Mutations in a minibinder against a TetR/AcrR family protein

The target was a TetR/AcrR family transcriptional regulator C-terminal ligand-binding domain-containing protein from Alphaproteobacteria.

Target sequence: MGGSEARRPKAGRPPDRQAGRAVRQAALQLMREKGYAGVSIAAIAARAGVARQTLYNRWPTKADLVLDAVFEETGRNAPALPGGAPPEGQAGLEAFLLQVLGHLQQDGDPLRALIAAAQHDPVFRDALRARFVLPRERIVTDLLIRAQARGEIAAHRDPGLLSQLVHGIFWYRLLNGQELDAALAREIAAEIFGR

Starting binder sequence: SARNADNANIFYNLMVILLDSPDPDDQRAYRFAARMREKLLAGEIELDFDVSKASEDDFEDLVDEYGDDGDNEPVVYILYFYAKKIFI

All structures and effects were computed rather than measured, each effect resting on a structure prediction model's score for the interface.

The variant D61K scored below the starting design, which remained the baseline. Binder D61, in the third helix, had formed a salt bridge with target R13. Lysine would put like charges together there, a plausible cause of the loss, although the variant could not be placed reliably on the target.

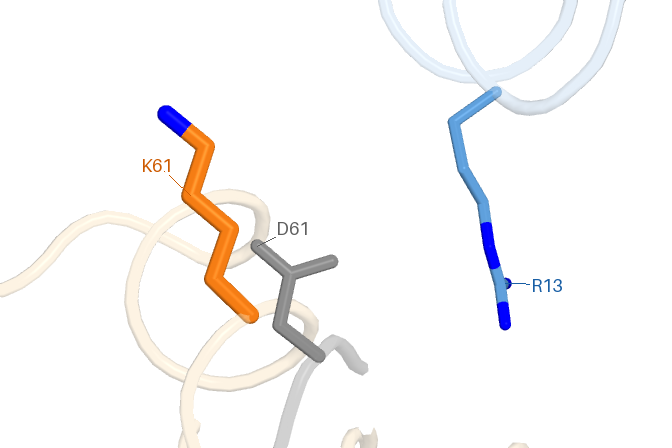
D61K beside target R13, with the old side chain in gray, the new one in orange and the target in blue. The close-ups each come from a single predicted structure, whose polar contacts are dashed; the description keeps to bonds found in a majority of the models.

With D6H/F81Y/I88H, predicted affinity fell. Binder D6 had hydrogen-bonded to the target backbone at G84 and A85, binder F81 had rested against target F71 and R131, and binder I88 against target T74. The new binding mode was uncertain, and no one mutation could be blamed.

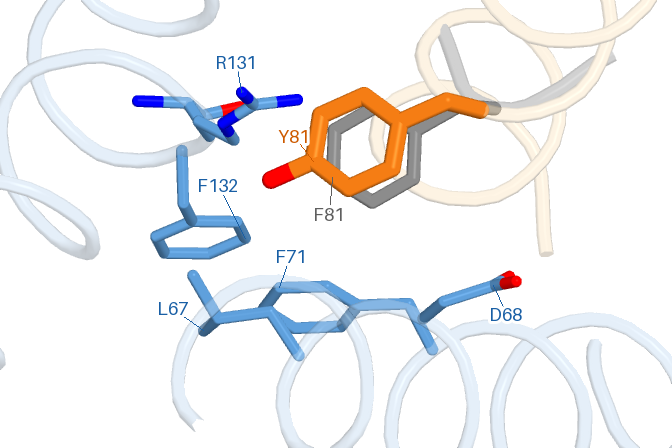
F81Y laid onto the baseline pose, among target L67, D68, F71, R131 and F132.

I17E/D57E/Y80D reduced predicted binding. In the baseline, binder I17 lay on target P135 and I139, binder D57 paired with target R13 and R17, and binder Y80 hydrogen-bonded to target E72. No dependable pose emerged, but carboxylates facing a nonpolar patch and a glutamate may both have been unfavorable.

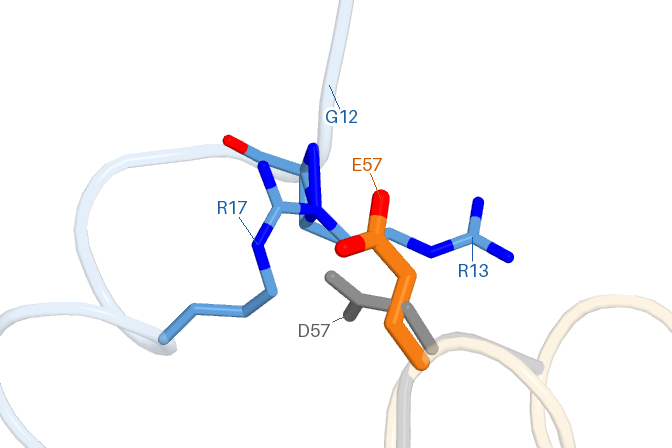
D57E laid onto the baseline pose, near target G12, R13 and R17.

For V16L/E60Q/F81Y, predicted affinity decreased. Binder V16 had touched target R138, I139 and D142, and binder E60 had made a salt bridge with target R13. The mutations removed that charge and enlarged two contacting side chains, but their effects were not separated and the pose was unresolved.

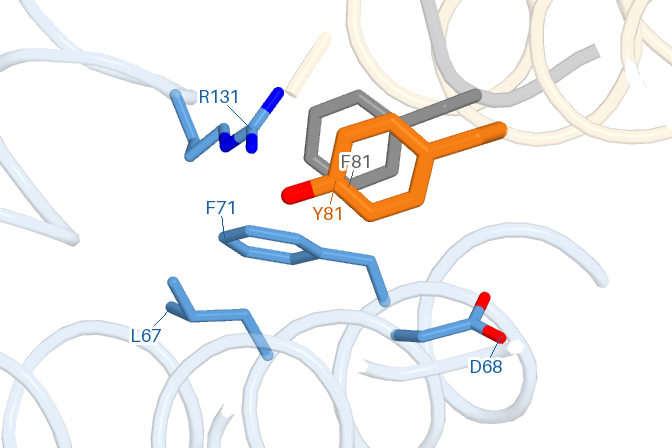
F81Y with target L67, D68, F71 and R131.

N9I/I17V/E73L scored below the baseline. Binder N9 had met target P86, binder I17 had covered target P135 and I139, and binder E73 had only grazed target R58. Without a trustworthy model of the variant, these contacts did not explain the result.

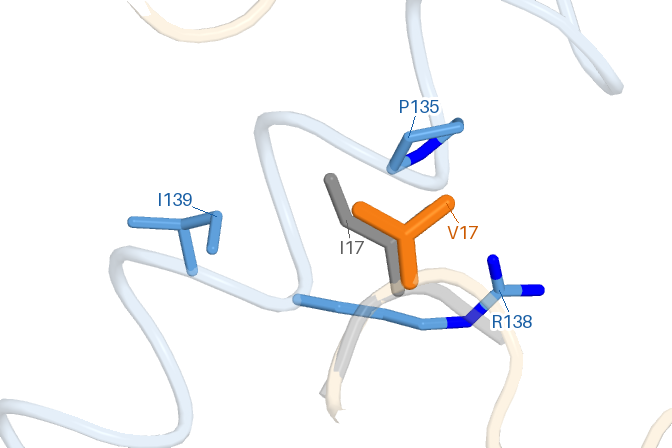
I17V laid onto the baseline pose, beside target P135, R138 and I139.

E56Q/K85I/I88Q lowered predicted affinity. Binder E56 lost the charge that had paired with target R58, while binder K85 and I88, which had lain against target F71 and T74 respectively, changed in polarity. The variant's placement was uncertain, and the starting design was still the baseline.

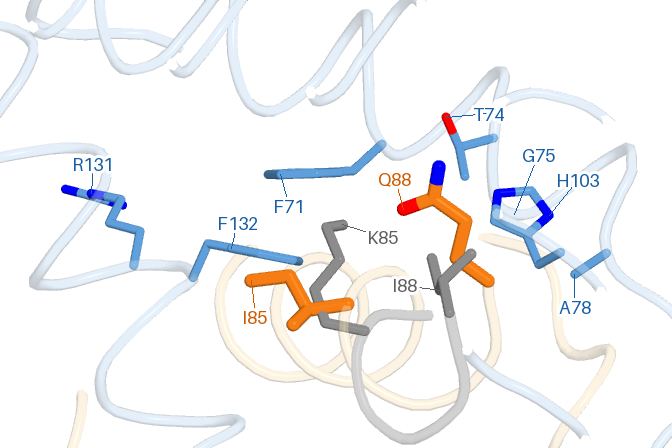
I88Q and K85I laid onto the baseline pose, near target F71, T74, H103 and F132.

With K85M, predicted affinity rose sharply, and this variant became the baseline. In the binder's fourth helix, lysine had leaned on target F71 alone. Methionine kept that contact, reached target F132 and R136, and hydrogen-bonded to R136 through its backbone. A flexible, uncharged side chain probably suited the two aromatic rings because it could fit between them without burying a charge.

Elsewhere, binder A5 gained contact with target A85, and binder Y12 and K53 gained hydrogen bonds to target R146 and the target A78 backbone, respectively. Binder V16 lost touch with target I139, and binder E60 lost its salt bridge to target R13.

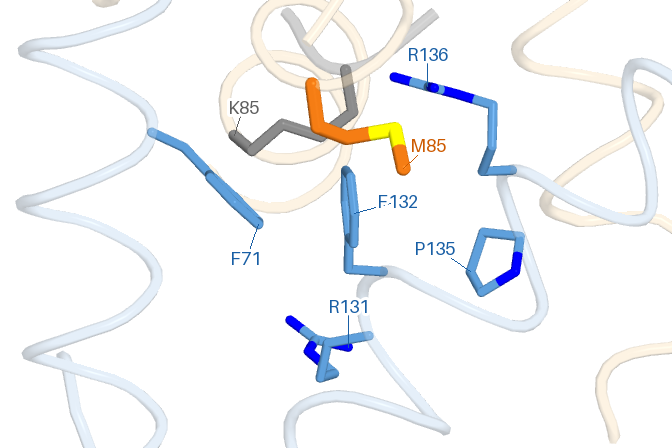
K85M among target F71, R131, F132, P135 and R136.

A2E scored below the K85M baseline. Binder A2 had formed a backbone-to-backbone hydrogen bond with target G84, whereas glutamate merely rested against that residue. Binder Y77 gained a hydrogen bond to target D68, but binder F81 lost contact with target L67. The small alanine may have let the two backbones approach more closely.

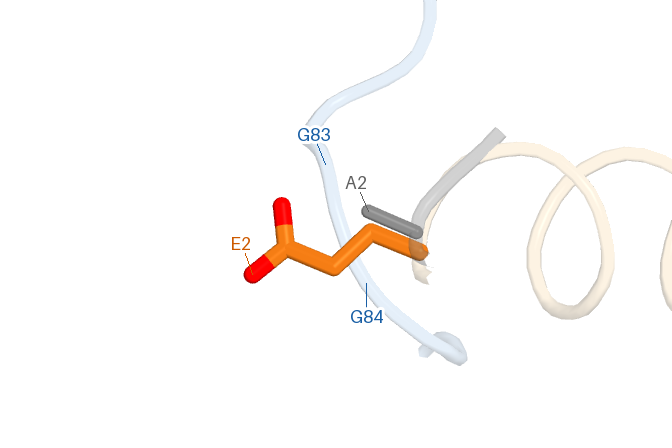
A2E beside target G83 and G84.

Predicted binding for Y77D/K84N/F87Y was greatly reduced. Binder Y77 had lain against target R58, and binder K84 had formed a salt bridge with target D68 while touching F71 and E72. Binder F87 had nestled among target L81, F96 and Q99. All three sites changed at once, and no reliable pose showed which suffered.

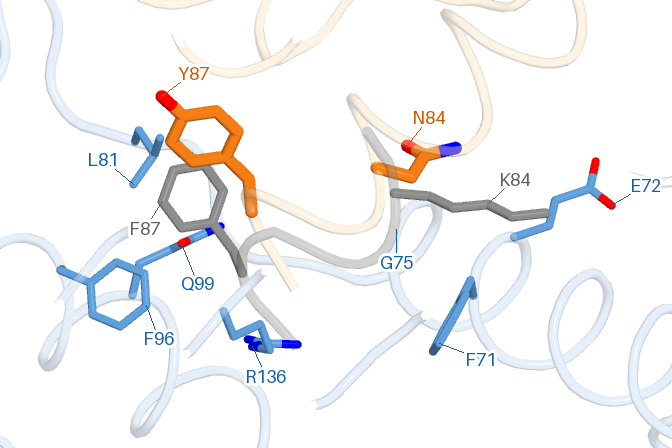
F87Y and K84N with target F71, E72, L81, F96 and Q99.

Y77D alone scored far below the baseline. Aspartate formed a salt bridge with target R58 in place of the tyrosine's packing, while binder A5, Y12 and Y82 lost their packing against target A85, D142 and P135, respectively. The ring apparently helped seat the binder in a way that a short charged group could not. This mutation could have accounted for the preceding loss, though that did not clear K84N or F87Y.

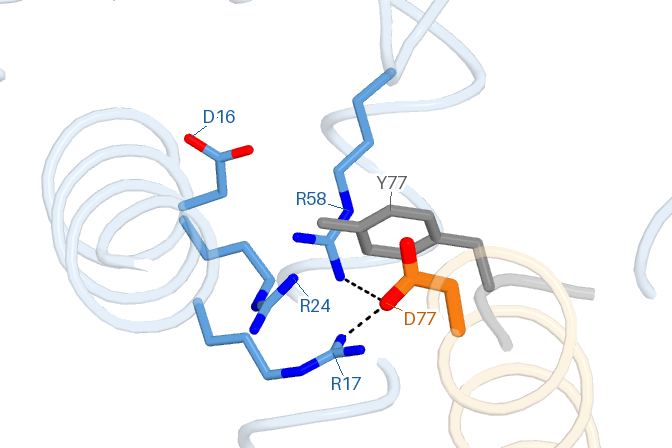
Y77D with target D16, R17, R24 and R58.

D6I left predicted binding essentially unchanged and was not carried forward. Isoleucine touched target L81 and G83 as aspartate had, but lacked its hydrogen bond to the G83 backbone. Either that bond contributed little or the added nonpolar surface made up for it.

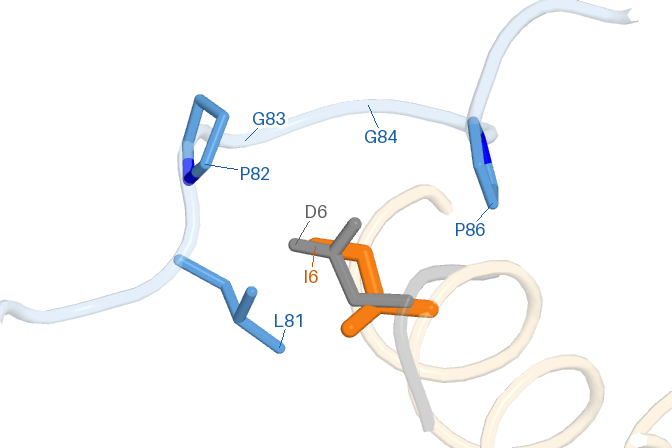
D6I beside target L81, P82, G83, G84 and P86.

With I10V/F81A/K84F, predicted affinity fell steeply. Binder I10 had touched target L81, binder F81 had spanned target L67, D68, F71 and R131, and binder K84 had paired with target D68. Removing the ring at binder position 81 may have left a gap, but the pose was uncertain and that mutation was not isolated.

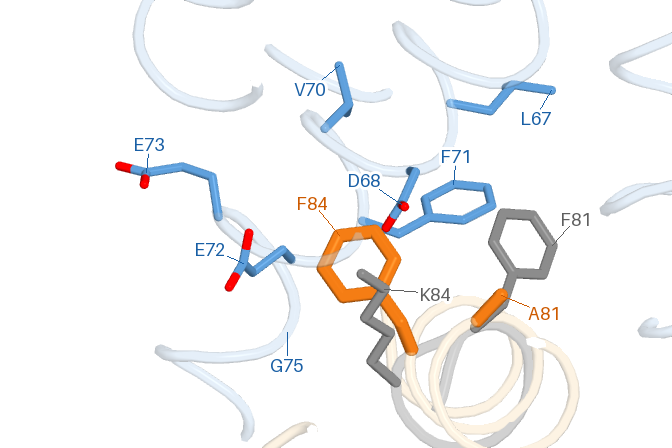
K84F and F81A laid onto the baseline pose, near target L67, D68, F71 and E72.

I86Q caused a large decrease in predicted affinity. Binder I86 had pressed against target I139 while its backbone hydrogen-bonded to target R136. The variant could not be positioned with confidence, but since glutamine has the same backbone groups, replacing a branched nonpolar side chain with a polar one was the likely cause.

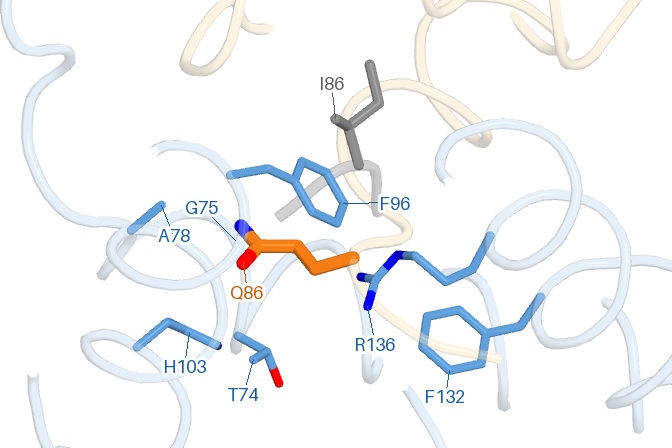
I86Q laid onto the baseline pose, with target T74, F96, H103, F132 and R136.

K53D/F81R/F87Y scored far below the baseline. Binder K53 had hydrogen-bonded to the backbone of target A78, and binder F81 and F87 had occupied the patches around target F71 and F96. Adding charge or a hydroxyl to those patches may have been costly, although no dependable structure was available to apportion the loss.

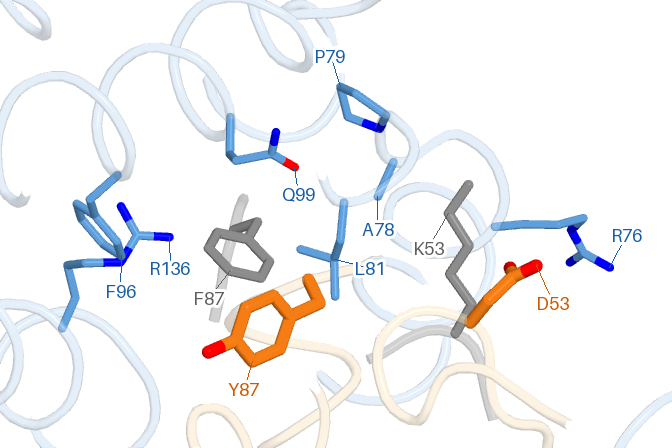
F87Y and K53D laid onto the baseline pose, near target A78, L81, F96 and Q99.

For Y12T/D61W/E73W, predicted binding was strongly reduced. Binder Y12 had hydrogen-bonded to target D142 and R146, a reach that threonine probably could not match. Binder D61 had touched target K10, and binder E73 had no lasting partner. The pose was unresolved, and the bulky tryptophans may also have contributed.

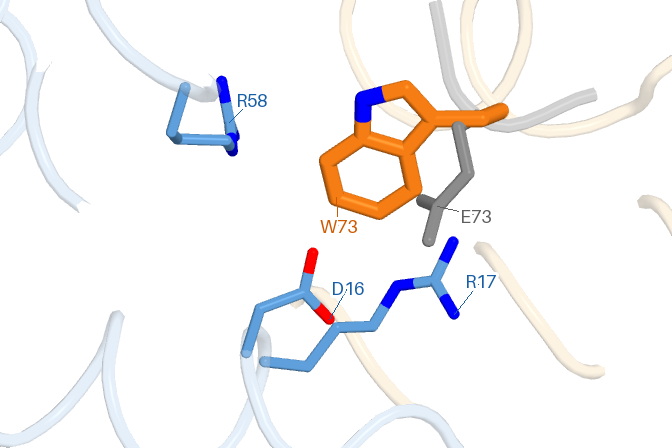
E73W with target D16, R17 and R58.

L19R/F81N/K84F decreased predicted affinity. Binder R19 made a salt bridge with target D142 where leucine had no persistent contact, and binder E60 gained contacts with target R13 and R17. Binder F84 spread over target F71, E72, G75 and R76, giving up lysine's salt bridge to D68. Binder N81 touched only target D68, losing L67, F71 and R131. The new contacts seemingly failed to repay those lost.

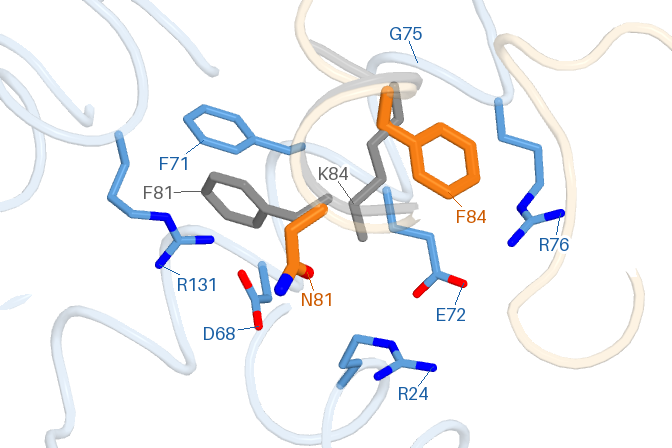
K84F and F81N among target D68, F71, E72, G75, R76 and R131.

D6S/E73L/I88M increased predicted affinity, and all three mutations joined K85M in the baseline. Binder S6 only brushed the target loop around L81, losing the hydrogen bond to G83. Binder L73 settled against target P14, where glutamate had found no stable partner. Binder M88 kept isoleucine's contacts with target F71 and F132 and the backbone hydrogen bond to target R136, and exchanged target T74 for V70, H103, P110 and L111. Its longer, unbranched chain appeared to suit that largely nonpolar pocket, but the gain belonged to the three mutations together.

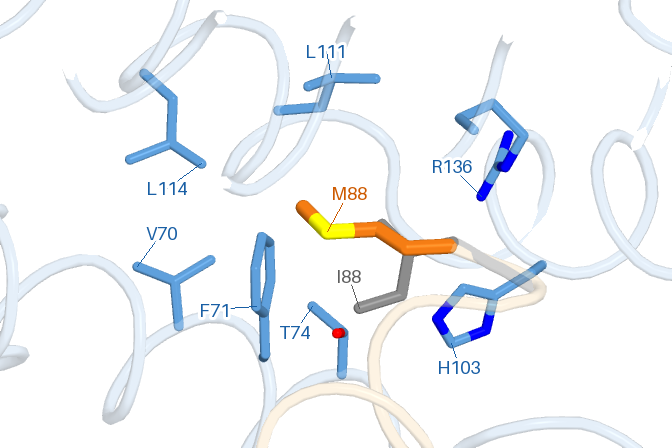
I88M among target V70, F71, T74, H103, L111, L114 and R136.

L73E scored far below this baseline and was not kept. The restored glutamate lost the contact with target P14, and the pose shifted. Binder E56 lost its salt bridge to target R17, and binder M85 its packing against target R136. Leucine therefore mattered in this background, perhaps by steadying the fourth helix, although it had not been enough to lift N9I/I17V/E73L above the starting design.

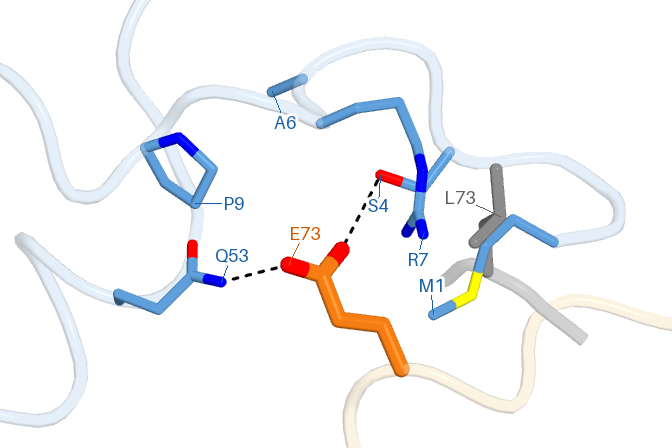
L73E with the old binder laid onto the new pose, near target M1, S4, A6, R7, P9 and Q53.

The best design overall carried D6S/E73L/K85M/I88M. It scored far above the starting design, and its interface was predicted with confidence.

Final binder sequence: SARNASNANIFYNLMVILLDSPDPDDQRAYRFAARMREKLLAGEIELDFDVSKASEDDFEDLVDEYGDDGDNLPVVYILYFYAKMIFM

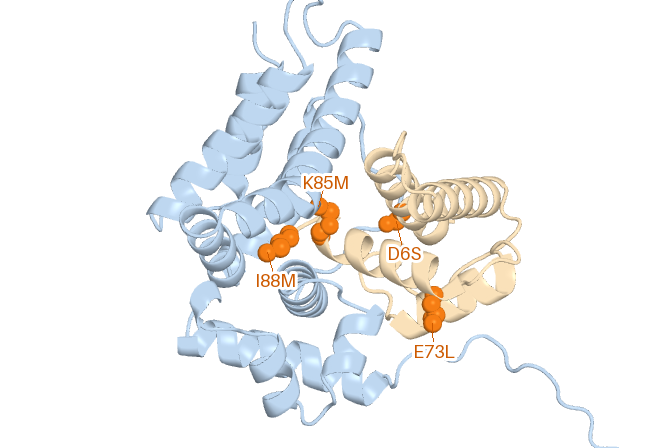
The whole final complex, with the target in pale blue, the binder in pale orange and the side chains changed by D6S/E73L/K85M/I88M as orange spheres.

The predictions favored a binder whose fourth helix and tail presented nonpolar side chains to the target. Single mutations gave the clearest support for methionine at binder position 85 against target F71 and F132, isoleucine at 86 against target I139, tyrosine at 77 against target R58, and leucine at 73 against target P14. Combined mutations gave less direct support for phenylalanine at binder positions 81 and 87 and methionine at 88. The backbones of binder residues 85, 86 and 88 all hydrogen-bonded to target R136.

Around this core, the favored design kept binder A2 small beside the target's glycine-rich loop, binder Y12 within reach of target D142 and R146, and binder I17 on target P135 and I139. Its third helix stayed acidic opposite the target's arginines, while position 6 appeared tolerant. The predictions argued against a positive charge at binder position 61, against charged or strongly polar side chains at 73, 85 and 86, and against giving up aromatic packing in exchange for a salt bridge.